# Substitutions in a nanobody against a Bradyrhizobium zinc-finger protein

The target was a transcription factor zinc-finger domain-containing protein from an unclassified Bradyrhizobium, possibly just one domain of it.

Target: MFAEMRGRRNMANLKPISCPLCGAEAQDITVATFDGRTICCGFCGDYDVSGTVFEAGLLDRLDRRRRLDALERAKGSAPSGKRPMITSHDL

Starting nanobody, numbered sequentially: QVQLVESGGGLVQAGGSLRLSCTASGYIFGLLARAWYRQAPGKERELVAAIISKGSTLYADSVKGRFTISRDNTKNTVSLQMDSLKPEDTAVYYCNARLLRPGELLTENFWGQGTQVTVSS

Every structure and binding effect here was computed rather than measured.

## 1. G103L

G103L was probably a neutral change. Gly103, in the binder's CDR3, had only grazed target Lys15, and leucine found no lasting partner, while binder Leu105 lost touch with target Phe54. The starting design remained the incumbent.

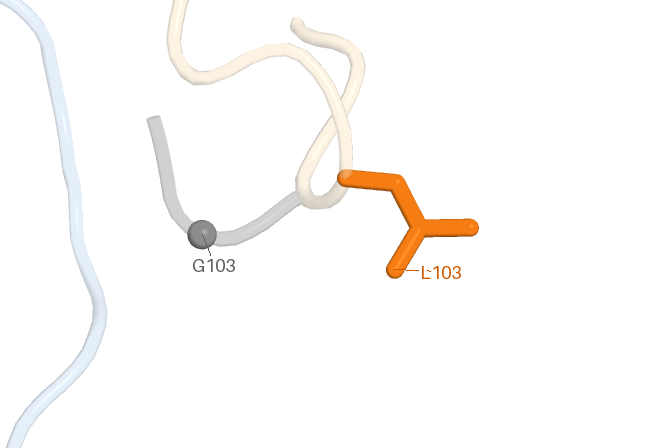
G103L with the old binder overlaid on the new pose, old side chain gray and new orange; target residues are blue in close-ups, but none lies near enough here. Throughout, dashed lines are the polar contacts of just the one model drawn; a bond that most other predictions lack is treated as absent in the text.

## 2. S53A+L100Y

Per the model, S53A+L100Y probably lowered affinity sharply, leaving no reliable pose. Ser53 in CDR2 had hydrogen-bonded to target Glu55 through both backbone and side chain, and alanine lacks the hydroxyl. Tyrosine also added bulk where CDR3's Leu100 had brushed target Arg37 and Phe54. Either could have been responsible.

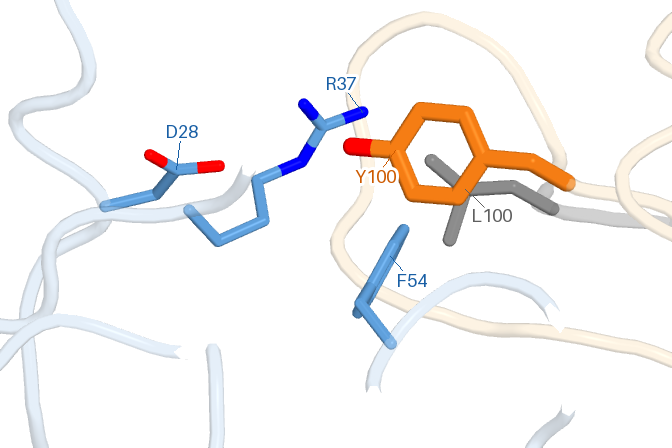
L100Y with target Asp28, Arg37 and Phe54.

## 3. G103E+L105I

The predicted outcome for G103E+L105I was a large gain of affinity. Leu105 had rested against target Ile17, Pro20, Arg37 and Phe54. Ile105 instead lay against Pro16 and Ile17 and formed a backbone-to-backbone hydrogen bond with Ser18, which binder Leu106 now also touched.

These target residues lie in a strand, so isoleucine's preference for extended backbones may have helped CDR3 pair with it. Glu103 had no steady contact, but neither substitution was tested alone. Both entered the new incumbent.

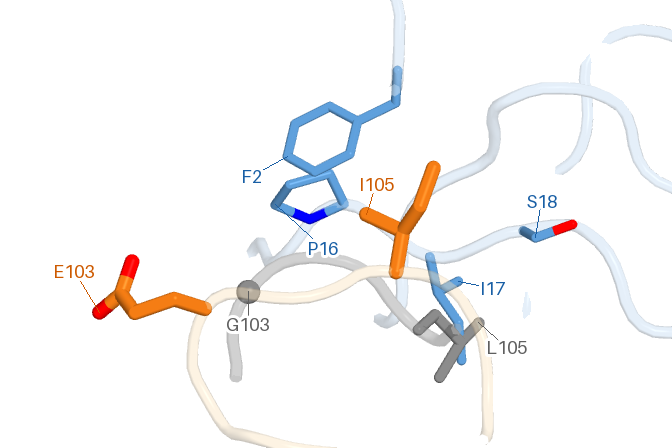
L105I and G103E with target Phe2, Pro16, Ile17 and Ser18, the old binder overlaid on the new pose.

## 4. I52D+I105G

I52D+I105G greatly loosened the binder's predicted grip, and its placement became uncertain. Ile52 in CDR2 had sat against target Gly51, Thr52 and Glu55, so aspartate plausibly brought a negative charge too near that glutamate. Glycine removed the side chain that had met target Pro16 and Ile17.

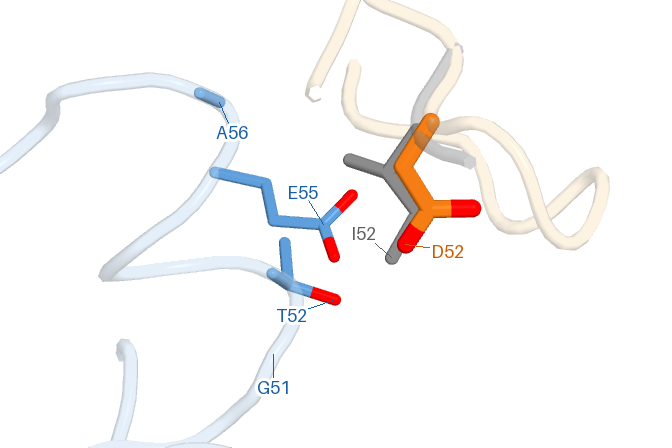
I52D overlaid on the earlier pose, with target Gly51, Thr52, Glu55 and Ala56.

## 5. L32Y+L106H

L32Y+L106H was expected to weaken binding severely, and yielded no dependable complex. Leu32 in CDR1 had nestled against target Phe54 and Glu55, and Leu106 against Ser18. Rigid rings may have fitted poorly at either site.

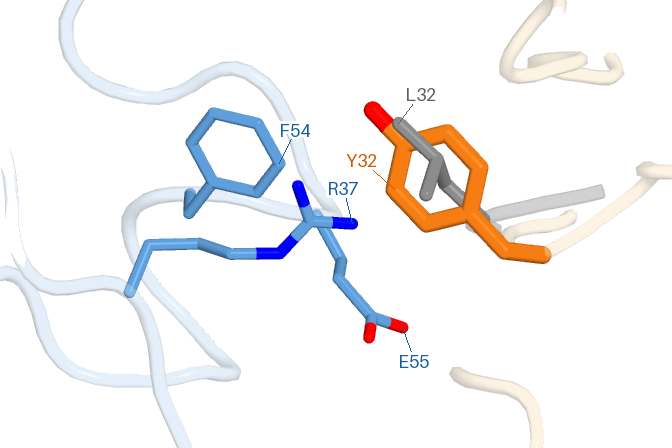
L32Y overlaid on the earlier pose, with target Arg37, Phe54 and Glu55.

## 6. I52Y+I105D

I52Y+I105D probably made a much worse binder, one the model could not place with confidence. Tyrosine may have been too large for Ile52's spot against the target helix. Aspartate put a charge where Ile105 had covered the nonpolar target residues Pro16 and Ile17.

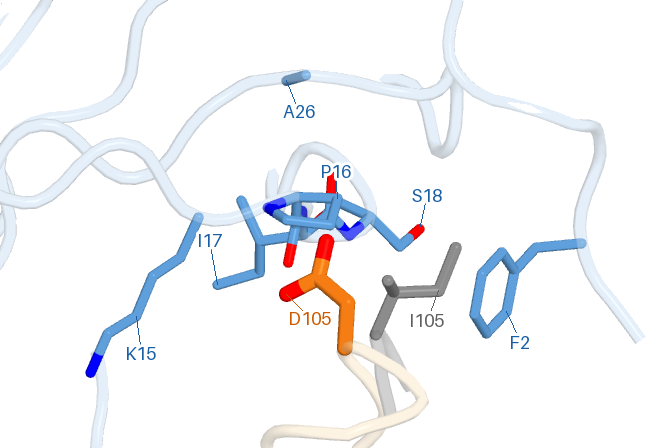
I105D overlaid on the earlier pose, with target Phe2, Lys15, Pro16, Ile17, Ser18 and Ala26.

## 7. A33R+L106D

According to the model, A33R+L106D probably cut affinity heavily, with no trustworthy pose. Ala33 in CDR1 had lain just within reach of target Glu55 and Ala56, perhaps leaving no room for arginine despite the attractive charge. Aspartate also replaced Leu106's contact with target Ser18 by a short, acidic side chain.

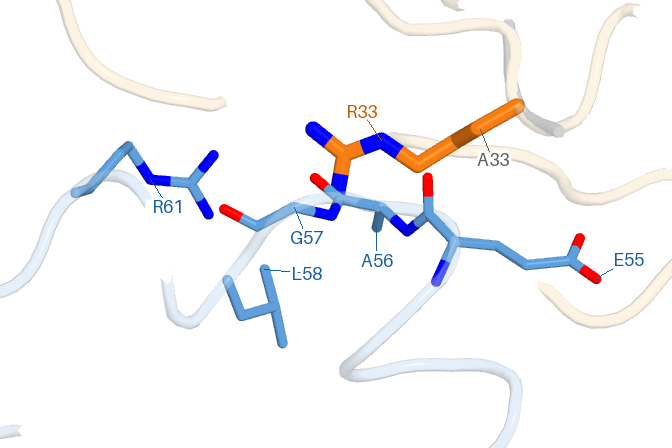
A33R overlaid on the earlier pose, with target Glu55, Ala56, Gly57, Leu58 and Arg61.

## 8. S53K+R98Q

For S53K+R98Q, the prediction was a large loss of affinity and an unresolved binding mode. Arg98 in CDR3 had hydrogen-bonded to the backbone of target Phe54 and Glu55, touched Gly57 and formed a salt bridge with Asp60. Glutamine, shorter and neutral, cannot make that bridge. Lysine also removed the Ser53 hydroxyl that had bonded to target Glu55.

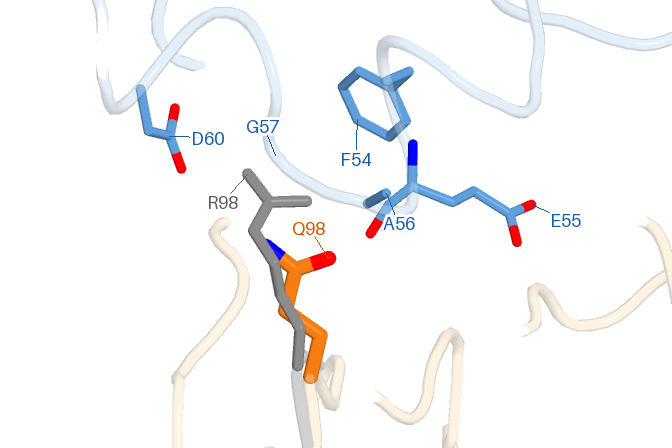
R98Q overlaid on the earlier pose, with target Phe54, Glu55, Ala56, Gly57 and Asp60.

## 9. S56G+E104R

S56G+E104R left the modelled grip about as it was. Ser56 in CDR2 had only skimmed target Thr52, as Glu104 in CDR3 had Pro16, and neither replacement made a persistent contact. Their peripheral location likely explained why even a charge reversal mattered little. The incumbent stayed.

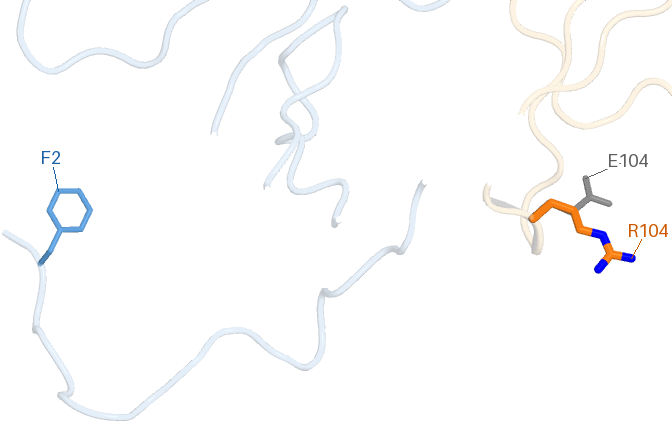
E104R with target Phe2.

## 10. L106R

L106R was expected to improve binding. Leucine had simply leaned on target Ser18, whereas arginine hydrogen-bonded to it. A long, flexible donor seemingly suited this polar spot, which would fit the earlier results with the shorter histidine and aspartate, though both came with other substitutions. This mutant became the incumbent.

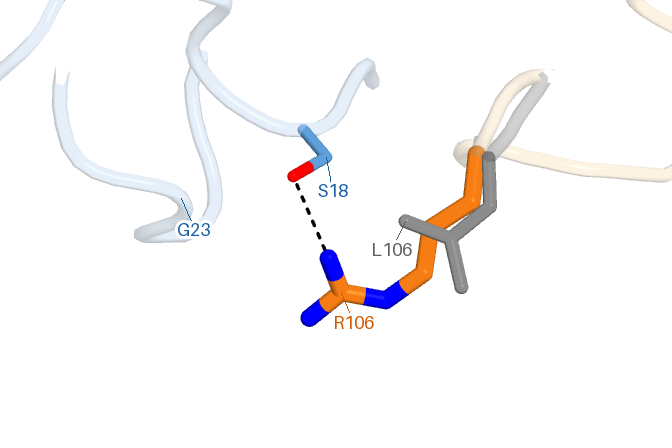
L106R with target Ser18 and Gly23.

## 11. L100W+N109S

L100W+N109S was probably a far worse binder. Trp100 kept the contact Leu100 by now made with target Ile17, while Ser109 lost Asn109's faint touch on target Asp60. Binder Tyr37 gained target Arg61 and binder Arg98 gained Ala56, but binder Leu32 lost Phe54. The large indole may have nudged the interface out of its best fit, although it was not tested alone.

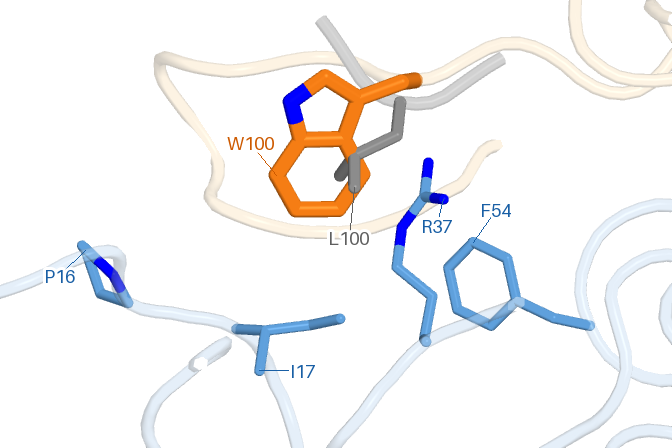
L100W with target Pro16, Ile17, Arg37 and Phe54.

## 12. L100I

Per the model, L100I probably lowered affinity. Both isomers touched target Ile17, so the contacts did not explain the drop. This lone substitution suggested that shape mattered at binder position 100 as well as hydrophobicity.

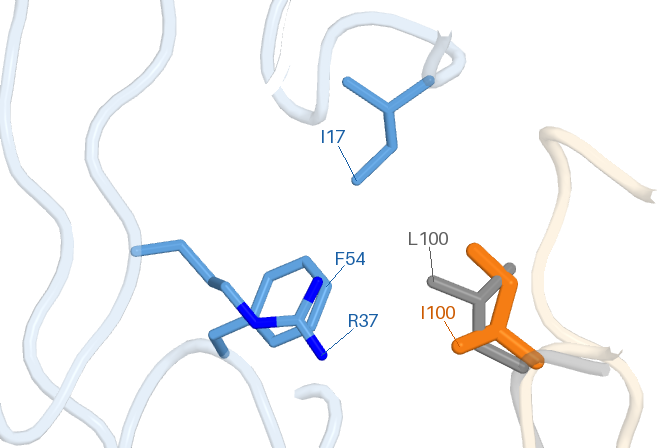
L100I with target Ile17, Arg37 and Phe54.

## 13. A50G+L58V

The predicted result of A50G+L58V was a steep loss of affinity, with the binder in a different pose. In CDR2, Ala50 had grazed target Ala56 and Leu58 had lain against target Thr52. Now Val58 met target Phe43, and Gly50 lightly did too. Trimming both side chains may have removed support for the original orientation.

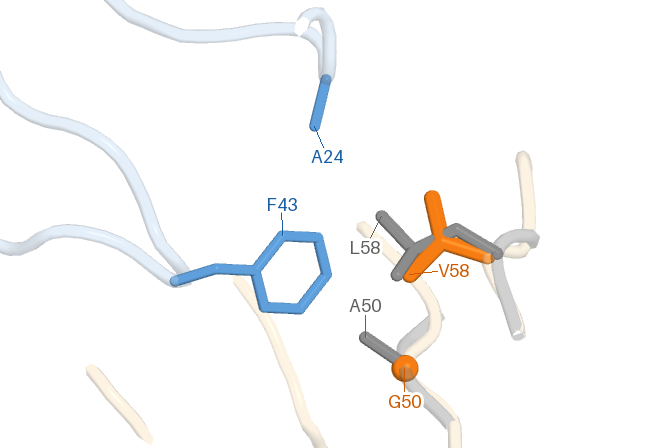
L58V and A50G with target Ala24 and Phe43, the old binder overlaid on the new pose.

## 14. R34M+L58W

R34M+L58W tightened the predicted grip. Binder Trp58 kept the contact with target Thr52 and extended to target Leu58 and Arg61, while framework Leu47 also reached that arginine. A broad indole can cover both a leucine and the flank of an arginine, making it the likelier contributor, since CDR1 position 34 had no steady target contact before or after. The two were not separated, and both joined the incumbent.

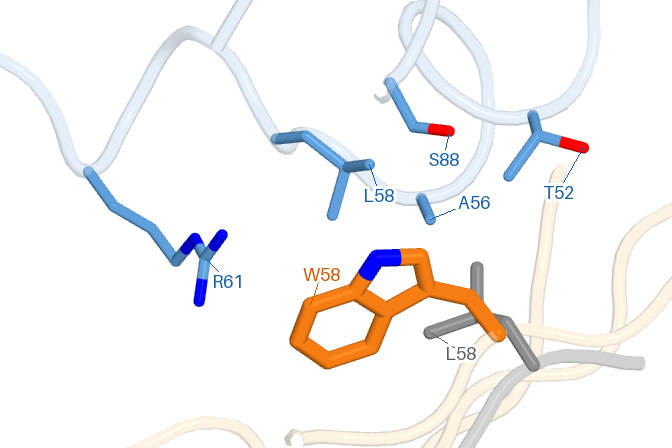
L58W with target Thr52, Ala56, Leu58, Arg61 and Ser88.

## 15. L32I+I52F

L32I+I52F was expected to weaken binding greatly, and no convincing pose emerged. Leu32 had fitted against target Phe54 and Glu55, and Ile52 against Gly51, Thr52, Glu55 and Ala56. Both positions stayed hydrophobic, so altered branching or added bulk was the plausible problem.

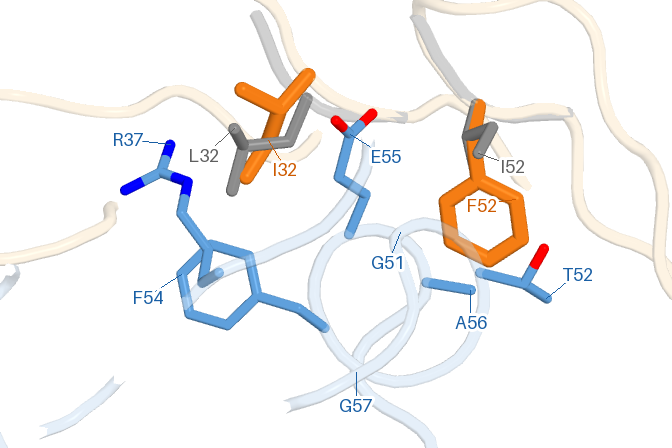
I52F and L32I overlaid on the earlier pose, with target Arg37, Gly51, Thr52, Phe54, Glu55, Ala56 and Gly57.

## 16. R98P+L100K

R98P+L100K probably gave a much poorer binder, with no credible docking. Proline could supply neither Arg98's hydrogen bonds nor its salt bridge to target Asp60, and may have distorted CDR3. Lysine placed a charge where Leu100 had met the hydrophobic target Ile17.

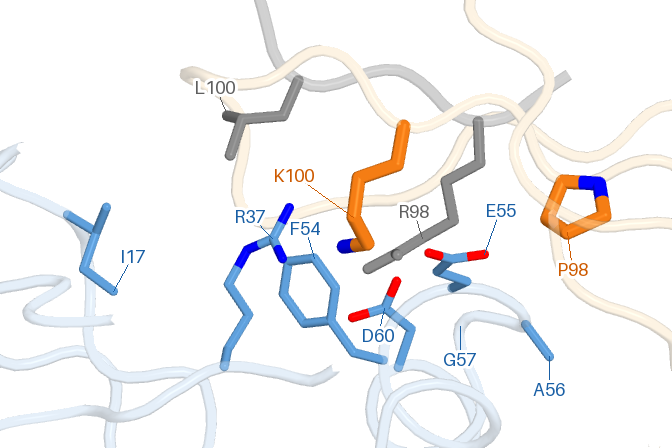
R98P and L100K with target Ile17, Arg37, Phe54, Glu55, Ala56, Gly57 and Asp60.

## 17. I52H+W58F

In the model, I52H+W58F probably reduced affinity drastically, leaving the pose in doubt. Histidine put a polar ring in Ile52's place against the target helix. Phenylalanine offered less surface than Trp58 to target Thr52, Leu58 and Arg61. Leucine had been workable at binder position 58, which cast more suspicion on the histidine.

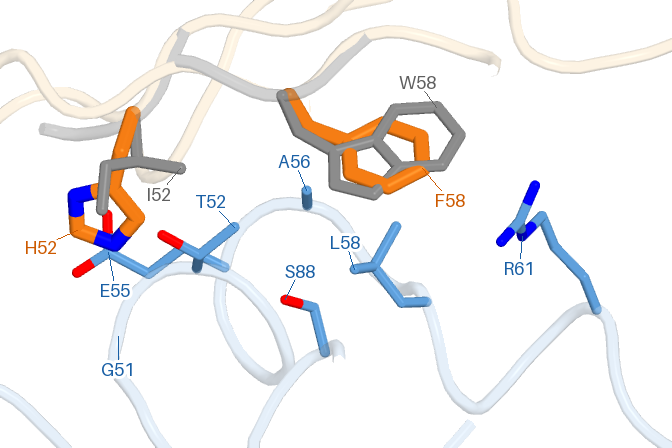
I52H and W58F overlaid on the earlier pose, with target Gly51, Thr52, Glu55, Ala56, Leu58, Arg61 and Ser88.

## The best design and what the target wants

Mutant 14 was the best overall, carrying R34M+L58W+G103E+L105I+L106R. It had a confidently modelled interface and was predicted to bind far better than the start.

Final nanobody: QVQLVESGGGLVQAGGSLRLSCTASGYIFGLLAMAWYRQAPGKERELVAAIISKGSTWYADSVKGRFTISRDNTKNTVSLQMDSLKPEDTAVYYCNARLLRPEEIRTENFWGQGTQVTVSS

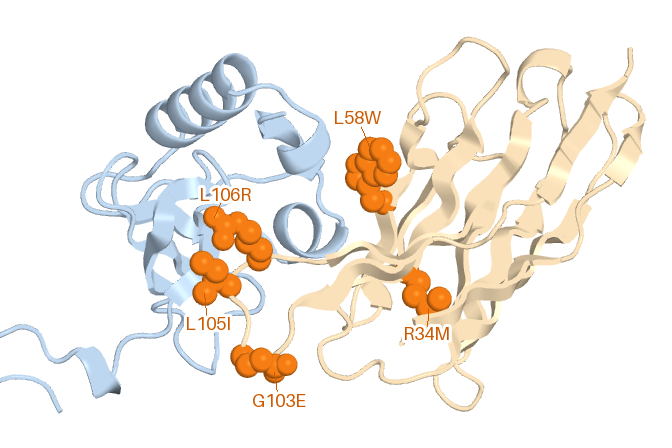
The final complex, target pale blue and binder pale orange, with side chains that differ from the start as orange spheres.

Against the target's helical patch, the predictions favored aliphatic Leu32 and Ile52, a small hydroxyl at Ser53 for target Glu55, and Arg98 for target Asp60 and the nearby backbone. Binder Lys54 added a salt bridge to target loop residue Asp35. A large aromatic suited binder position 58, covering target Thr52, Leu58 and Arg61, with binder Leu47 alongside.

At the target's Pro16 to Ser18 strand, they favored Leu100 and Ile105 for nonpolar contact, with Ile105's backbone bonded to Ser18. Arginine was preferred at binder position 106, although its hydrogen bond was not among the final model's main contacts. Binder positions 56, 103 and 104 looked tolerant.

The predictions argued against rings or charge at binder positions 52 and 100, replacing Leu32, Ser53 or Arg98, enlarging Ala33, shrinking positions 50 and 58 together, and glycine or aspartate at 105. Most of these warnings came from double mutants, so individual blame stayed uncertain. Only at position 100 was a predicted loss isolated, and there even isoleucine fell short of leucine.